The target is a phasin domain-containing protein from unclassified Betaproteobacteria: MKPEDFFLDAWKQQLDIGFSAFETLLEGATKLHEAQLEAACGAHADAVATQKKIAQASGASEVLKLQVQWAGASMENWLAYWRLMAEAMSDTNADLVNCLQRKAA

The starting design is an 88-residue minibinder: NIEEYKEELEELKMDQKMLRELRRIFDEYFENGEDEDTLIEKLVKALSKNKKVRKKFLKYLKPFFSIFAPNSDLGERIMEVLESKILN

Structure prediction before any mutation:
């Protein structure tokens, strides 16, 4: 085995690990941004639907009820978004650990 | 806000494409036994396709090689040539 071949094999292995880690991080960032986009679209749709119901409301009592309902839905949307972010971060961390550990295989 | 998120998502997808292309270029270098001049030519061509993506990758490639090729003089030489040919 030539010394050059041994040296190139070691470098290739290190770069494969690095590229896999970088790909995993970019995929994780993509998942987080997809979750952000989905949350923004949902919040917008909820706001528009609530505004339409308020425009058709027949008194201050009904408007207040709709505002409270919108606040509740907004809280649920924030909790769902945080769950999606936590899952994406957990999945990215697990994938990163897996690709760094594969160098031993 | 939605348009900003869409733009950021598209940029990430373009970054993923560039990273996969750079990885393929290195795979060809190792598999085909190509010389450094051929490797550098392919890297310059790929990084020249998009100025915005190129700027990001040049910023991160130097620390990337420092971490994942710390004992290789080859990575440092490649980065010096890429910086001189691409950065103005």

The site is a helical stretch of the target, with hydrophobic Trp11, Leu15, Phe19 and Phe22 toward one end and His33, Leu37 and Ala40 toward the other. Binder helix 1 runs along it, while helix 3, the following loop and helix 4 gather near the aromatic end. All structures and binding effects here are computed, and only experiments could confirm them.

Each mutant is compared with its parent, the best design so far. Changed residues are the binder's, and the residues they touch are the target's.

Q: Binder Tyr5 touches Gln36, Leu37 and Ala40, Gln16 meets Leu26 and Thr30, and Tyr60 has no stable contact. What comes of isoleucine in place of Tyr5, lysine in place of Gln16 and aspartate in place of Tyr60?

A: Predicted binding is improved, and this mutant becomes the parent. Ile5 lies against His33, Gln36 and Leu37, Lys16 keeps the Thr30 hydrogen bond and adds a salt bridge to Glu27, and Asp60 grazes Phe22. Compact packing and charge pairing may both help.

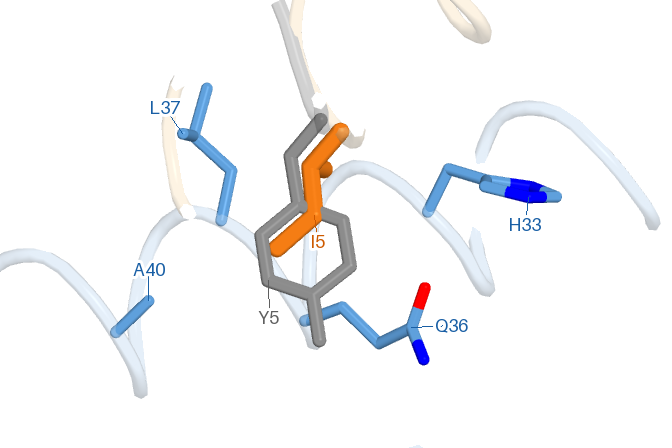
Isoleucine (orange, new) in place of Tyr5 (gray, old), with target His33, Gln36, Leu37 and Ala40 (blue). Dashes in these pictures mark polar contacts in a single prediction; only those that persist from model to model count as bonds in the text.

Q: Binder Leu9 and Leu12 flank target His33, Arg20 brushes Glu23, and Ile78 lacks a steady partner. How does a mutant fare with glutamine in place of Leu9, valine in place of Leu12 and Ile78, and lysine in place of Arg20?

A: It ranks far worse. Gln9 retains only Leu37, and Val12 trades Ala29 for Glu34. Poorer hydrophobic cover around His33 is a likely cause.

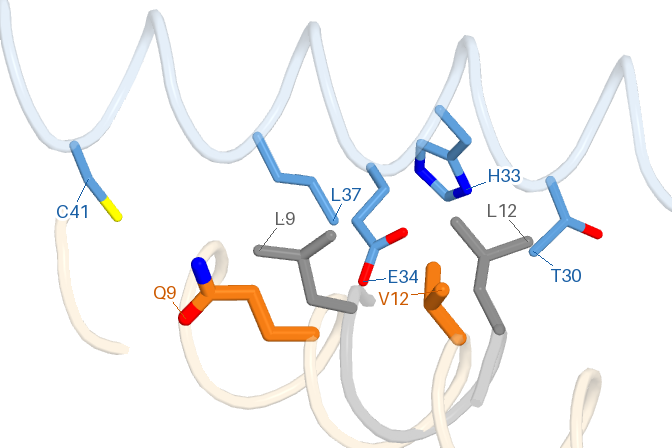
Valine in place of Leu12 and glutamine in place of Leu9 near target His33 and Leu37, with the parent overlaid on the new pose.

Q: Binder Arg23 forms salt bridges with Asp16 and Glu23, Phe65 grazes Leu15 and Phe19, Ser66 is free, and Phe68 contacts Trp11, Gln14 and Gly18. What about histidine in place of Arg23, leucine in place of Phe65, lysine in place of Ser66 and glutamate in place of Phe68?

A: The set is predicted to be beneficial and becomes the parent. His23 hydrogen-bonds to Asp16 and, like Leu65, rests on Phe19. Binder Arg20 now pairs with Glu23, and Phe64 shifts toward Ala21 and Leu25. This repacking may outweigh the contacts given up.

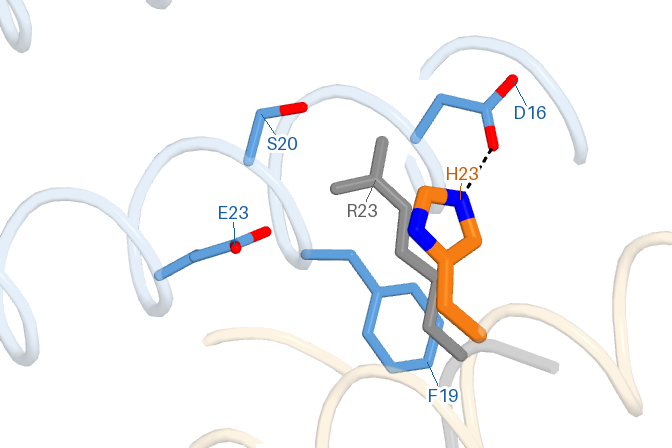
Histidine in place of Arg23, with target Asp16, Phe19, Ser20 and Glu23.

Q: Binder Ile5 touches His33, Leu19 spans Phe19, Phe22 and Glu23, His23 bonds to Asp16, and Ala69 meets Trp11. What follows from methionine in place of Ile5, asparagine in place of Leu19, lysine in place of His23 and glycine in place of Ala69?

A: Predicted binding is reduced. Asn19 hydrogen-bonds to the Phe19 backbone but gives up leucine's packing, Lys23 loses Asp16, and Gly69 leaves Trp11. New polar bonds probably cannot repay the lost packing.

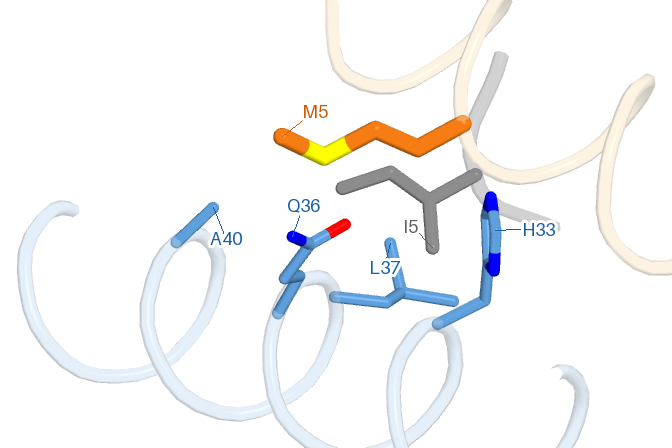
Methionine in place of Ile5, with target His33, Gln36, Leu37 and Ala40.

Q: Binder Glu8 and Leu9 touch His33, Asp27 sits near like-charged Asp16, and Ile67 meets Trp11 and Gln14. What happens with leucine in place of Glu8, threonine in place of Leu9, serine in place of Asp27 and valine in place of Ile67?

A: The mutant ranks worse. Ser27 removes the like-charge pairing, but Thr9 only skims the target and Val67 loses Gln14. Smaller side chains seem to cost more than charge relief returns.

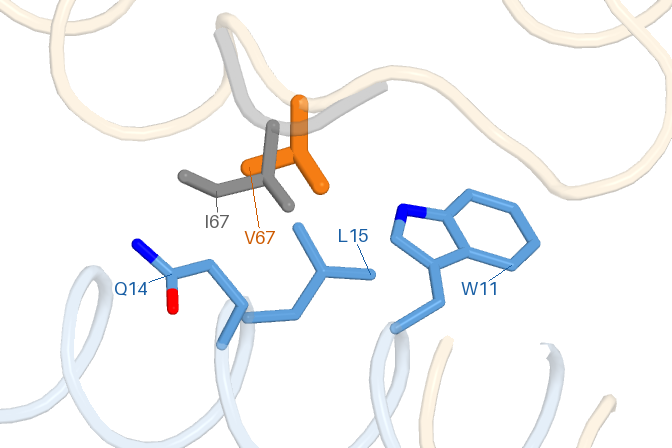
Valine in place of Ile67, with target Trp11, Gln14 and Leu15.

Q: Binder Lys16 bonds to Thr30, Phe30 and Leu74 touch Trp11, and Phe64 covers Gly18, Ala21, Phe22 and Leu25. What results from valine in place of Lys16, Phe30 and Phe64, with isoleucine in place of Leu74?

A: The predicted loss is large, and no reliable complex emerges. Valine is plausibly too short to cover what the rings do.

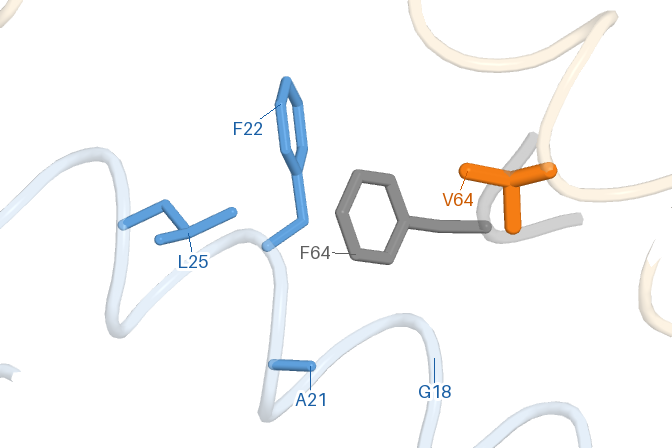
Valine in place of Phe64 on the parent's pose, with target Gly18, Ala21, Phe22 and Leu25.

Q: Binder Glu8 touches His33, Leu61 touches Phe22, and Ile78 now reaches Trp11. What about lysine in place of Glu8, serine in place of Leu61 and valine in place of Ile78?

A: Predicted binding is greatly reduced, and the binder's placement is uncertain. Small, polar serine may uncover Phe22 or loosen helix 3.

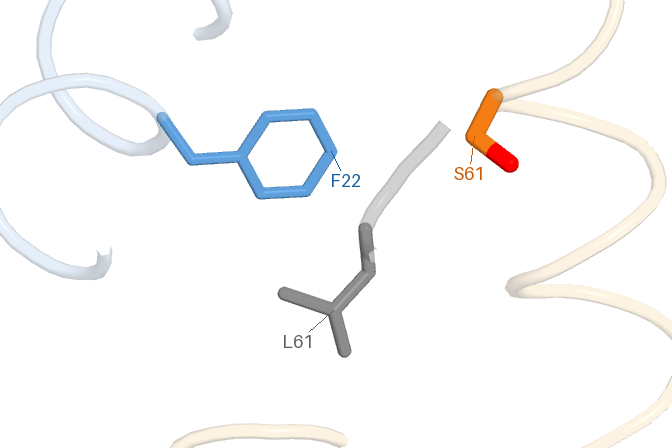
Serine in place of Leu61 on the parent's pose, with target Phe22.

Q: Binder Ile2 meets Ala40 and Cys41, Glu8 and Leu12 meet His33, and Asp27 neighbors Asp16. What comes of leucine in place of Ile2 and Glu8, methionine in place of Leu12 and lysine in place of Asp27?

A: Together they are predicted to be deleterious. Met12 adds Thr30, while binder Lys16 loses its bond there and Ile5 leaves His33. Methionine may crowd its neighbors, though the contacts give no clear explanation.

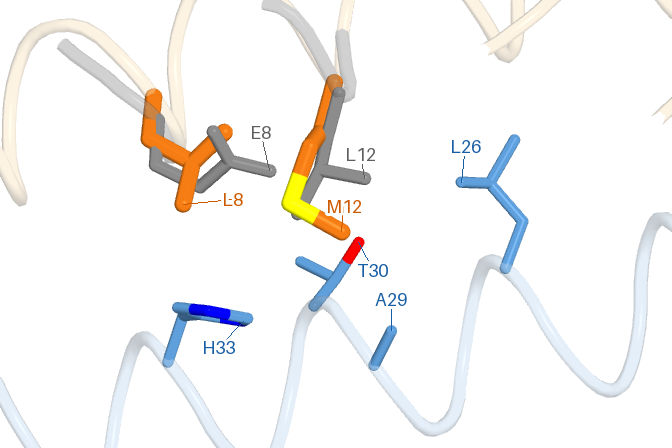
Methionine in place of Leu12 and leucine in place of Glu8, with target Ala29, Thr30 and His33.

Q: Binder Ile5 and Lys6 share Leu37, and Leu19 lies against Phe19, Phe22 and Glu23. How do threonine in place of Ile5, methionine in place of Lys6 and phenylalanine in place of Leu19 fare?

A: This mutant ranks far worse. Thr5 loses Gln36, the new ring loses Glu23, and binder Tyr29 and Phe57 disengage. Extra bulk at position 19 may push the helices apart.

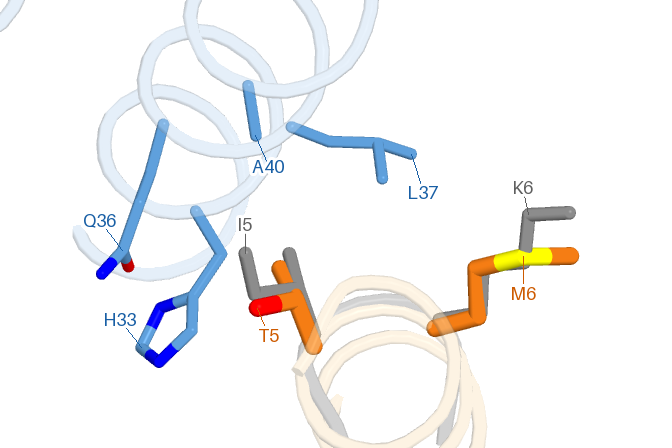
Threonine in place of Ile5 and methionine in place of Lys6, with target His33, Gln36 and Leu37.

Q: Binder His23 touches Phe19, Phe30 and Ala69 touch Trp11, and Phe64 covers Gly18. What follows from tryptophan in place of His23 and Ala69, aspartate in place of Phe30 and valine in place of Phe64?

A: A large predicted loss follows, without a trustworthy pose. Charge beside Trp11, lost rings and crowding could each contribute.

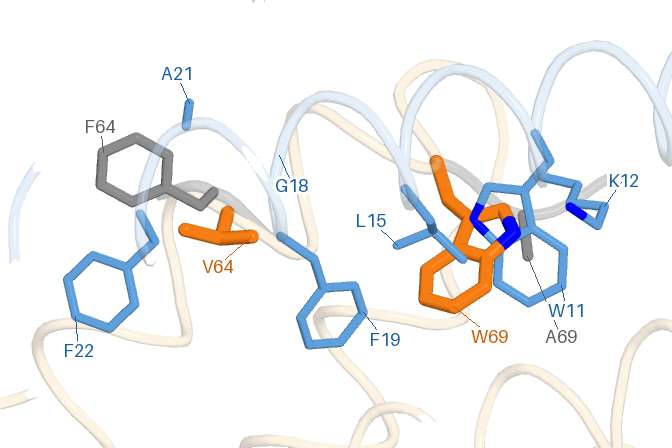
Valine in place of Phe64 and tryptophan in place of Ala69 on the parent's pose, with target Trp11, Gly18 and Phe22.

Q: Binder Ile5 meets His33, while Glu68 grazes Trp11 and Ala69 rests on it. What about phenylalanine in place of Ile5 and Glu68, with glycine in place of Ala69?

A: Predicted binding is reduced. Phe5 trades His33 for Ala40, and Phe68 regains Gln14 and Gly18, but binder Phe64 loses Gly18 and Ile67 loses Trp11. Glycine may slacken the loop.

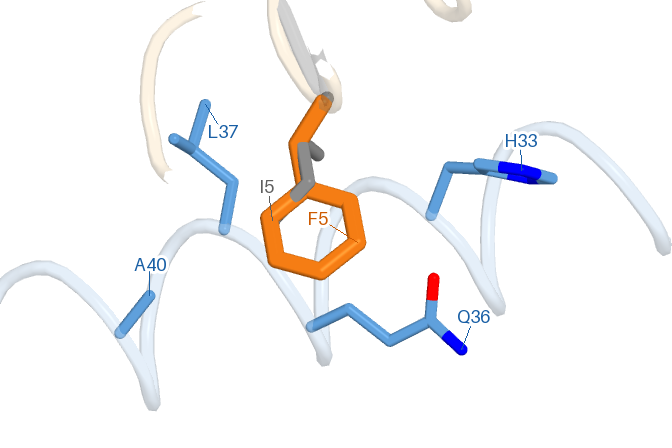
Phenylalanine in place of Ile5, with target His33, Gln36, Leu37 and Ala40.

Q: Binder Leu19 and Leu22 touch target Phe19, and Phe64 reaches from Gly18 to Leu25. What happens with phenylalanine in place of Leu19, tyrosine in place of Leu22 and histidine in place of Phe64?

A: The combination ranks far worse. Both new helix 1 rings touch target Phe19, but His64 keeps only Gly18. Histidine is probably too polar for this patch.

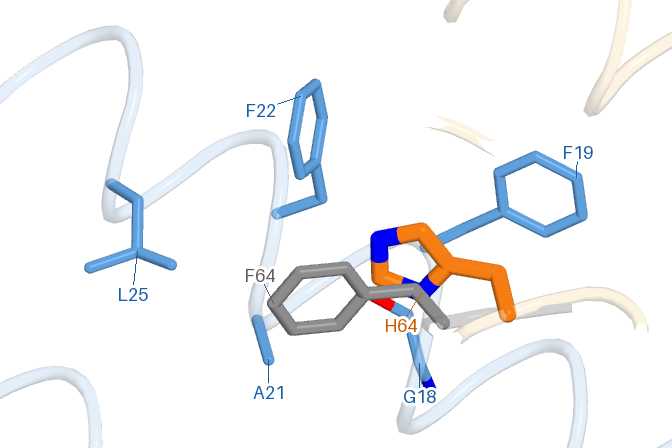
Histidine in place of Phe64, with target Gly18, Ala21, Phe22 and Leu25.

Q: Binder Ile5 touches Leu37, Phe64 touches Phe22, and Leu39 in helix 2 has no lasting target contact. What results from glutamine in place of Ile5, arginine in place of Leu39 and glutamate in place of Phe64?

A: They are predicted to be strongly deleterious, leaving no dependable pose. Burying glutamate would be costly, and arginine might disturb the binder's fold.

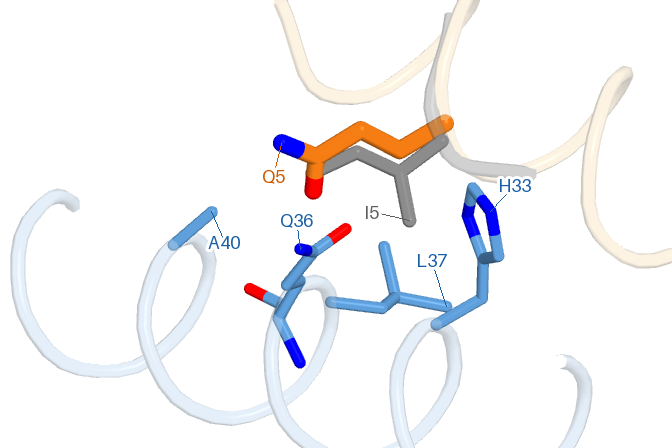
Glutamine in place of Ile5, with target His33, Gln36, Leu37 and Ala40.

Q: Binder Asp60, Leu61 and Phe64 surround Phe22, and Pro70 meets Phe7, Leu8 and Trp11. What about tyrosine in place of Asp60 and Leu61, tryptophan in place of Phe64 and methionine in place of Pro70?

A: The result is a predicted loss. Tyr61 adds Gly18 and Phe19, but Trp64 moves to Trp11, Gln14 and Leu15, and Met70 detaches. Larger rings appear to displace the existing fit.

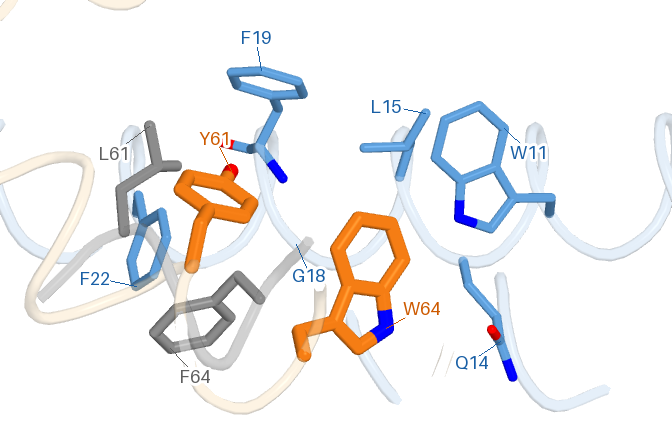
Tryptophan in place of Phe64 and tyrosine in place of Leu61 near target Trp11 and Phe22, with the parent overlaid on the new pose.

Q: Binder Ile5 meets Leu37, Leu61 and Phe64 meet Phe22, and Ile78 meets Trp11. What comes of valine in place of Ile5 and Ile78, glutamine in place of Leu61 and tyrosine in place of Phe64?

A: The mutant ranks far worse and cannot be placed with confidence. Polar groups beside Phe22 are one possible cause.

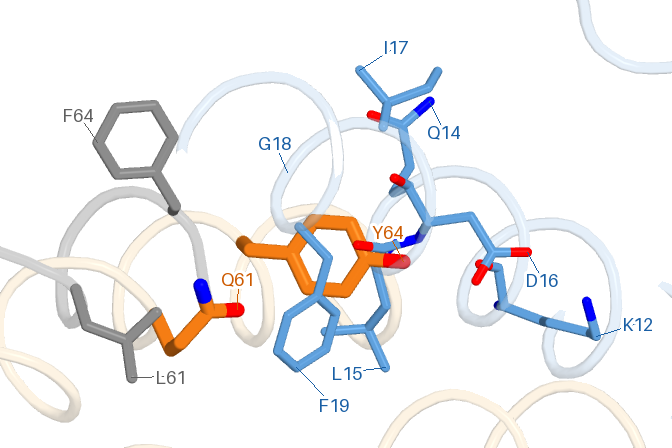
Tyrosine in place of Phe64 and glutamine in place of Leu61 on the parent's pose, with target Leu15, Gly18 and Phe19.

Q: Binder Glu8 touches His33, Phe30 covers Trp11, Lys12 and Leu15, and Leu65 touches Phe19. How do aspartate in place of Glu8, asparagine in place of Phe30 and alanine in place of Leu65 fare?

A: Predicted binding is sharply reduced, with no convincing complex. Shrinking two hydrophobic side chains likely exposes the site's aromatic end.

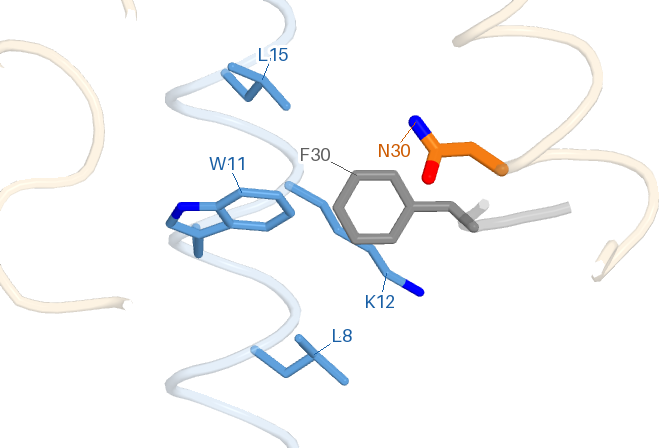
Asparagine in place of Phe30, with target Leu8, Trp11, Lys12 and Leu15.

Q: Binder Leu9 meets His33, Asp15 brushes Leu26, and Leu19 and His23 meet Phe19. What follows from lysine in place of Leu9, glycine in place of Asp15, phenylalanine in place of Leu19 and threonine in place of His23?

A: There is a large predicted loss, and the pose is unresolved. Glycine may destabilize helix 1 while the other changes disrupt its packing face.

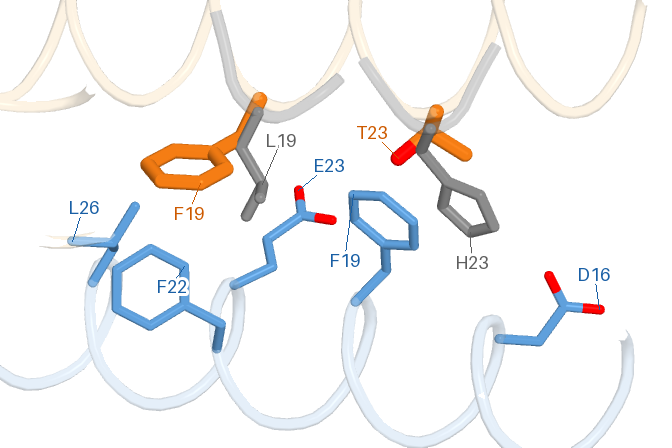
Phenylalanine in place of Leu19 and threonine in place of His23 on the parent's pose, with target Asp16, Phe19 and Phe22.

The best design carries the changes of the first and third mutants, ranks far better than the start and has a confidently predicted interface: NIEEIKEELEELKMDKKMLRELHRIFDEYFENGEDEDTLIEKLVKALSKNKKVRKKFLKDLKPFLKIEAPNSDLGERIMEVLESKILN

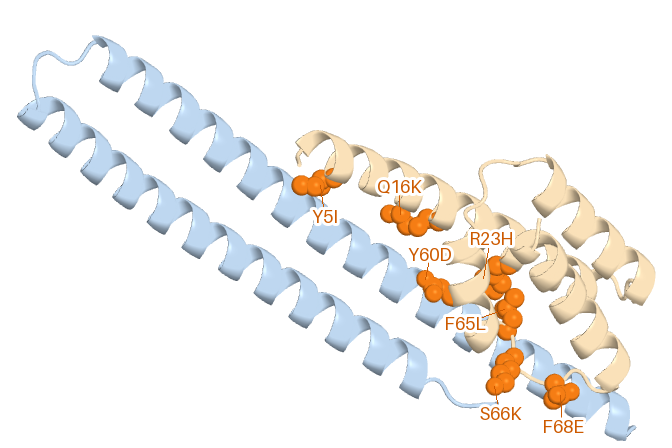
The final complex, with the target pale blue, the binder pale orange and side chains that differ from the start as orange spheres.

The predictions favor a long, closely fitted hydrophobic face, though changes always come in groups, so individual roles are inferred. On binder helix 1, they favor aliphatic Ile5, Leu9 and Leu12 around target His33, Leu19 against target Phe19 and Phe22, and aromatic Phe30 over target Trp11 and Leu15. On helix 3, Leu61 and Phe64 suit target Phe22, with the ring lying over small Gly18 and Ala21, while Leu65 meets target Phe19. Binder loop residues Ile67, Ala69 and Pro70 enclose target Trp11.

Polar partners are favored along the edge: binder Lys16 with target Thr30, Arg20 with target Glu23, and His23 with target Asp16. The predictions argue against small or polar side chains at binder positions 9, 30, 61 and 64, extra bulk at 19 or 64, and glycine at 69.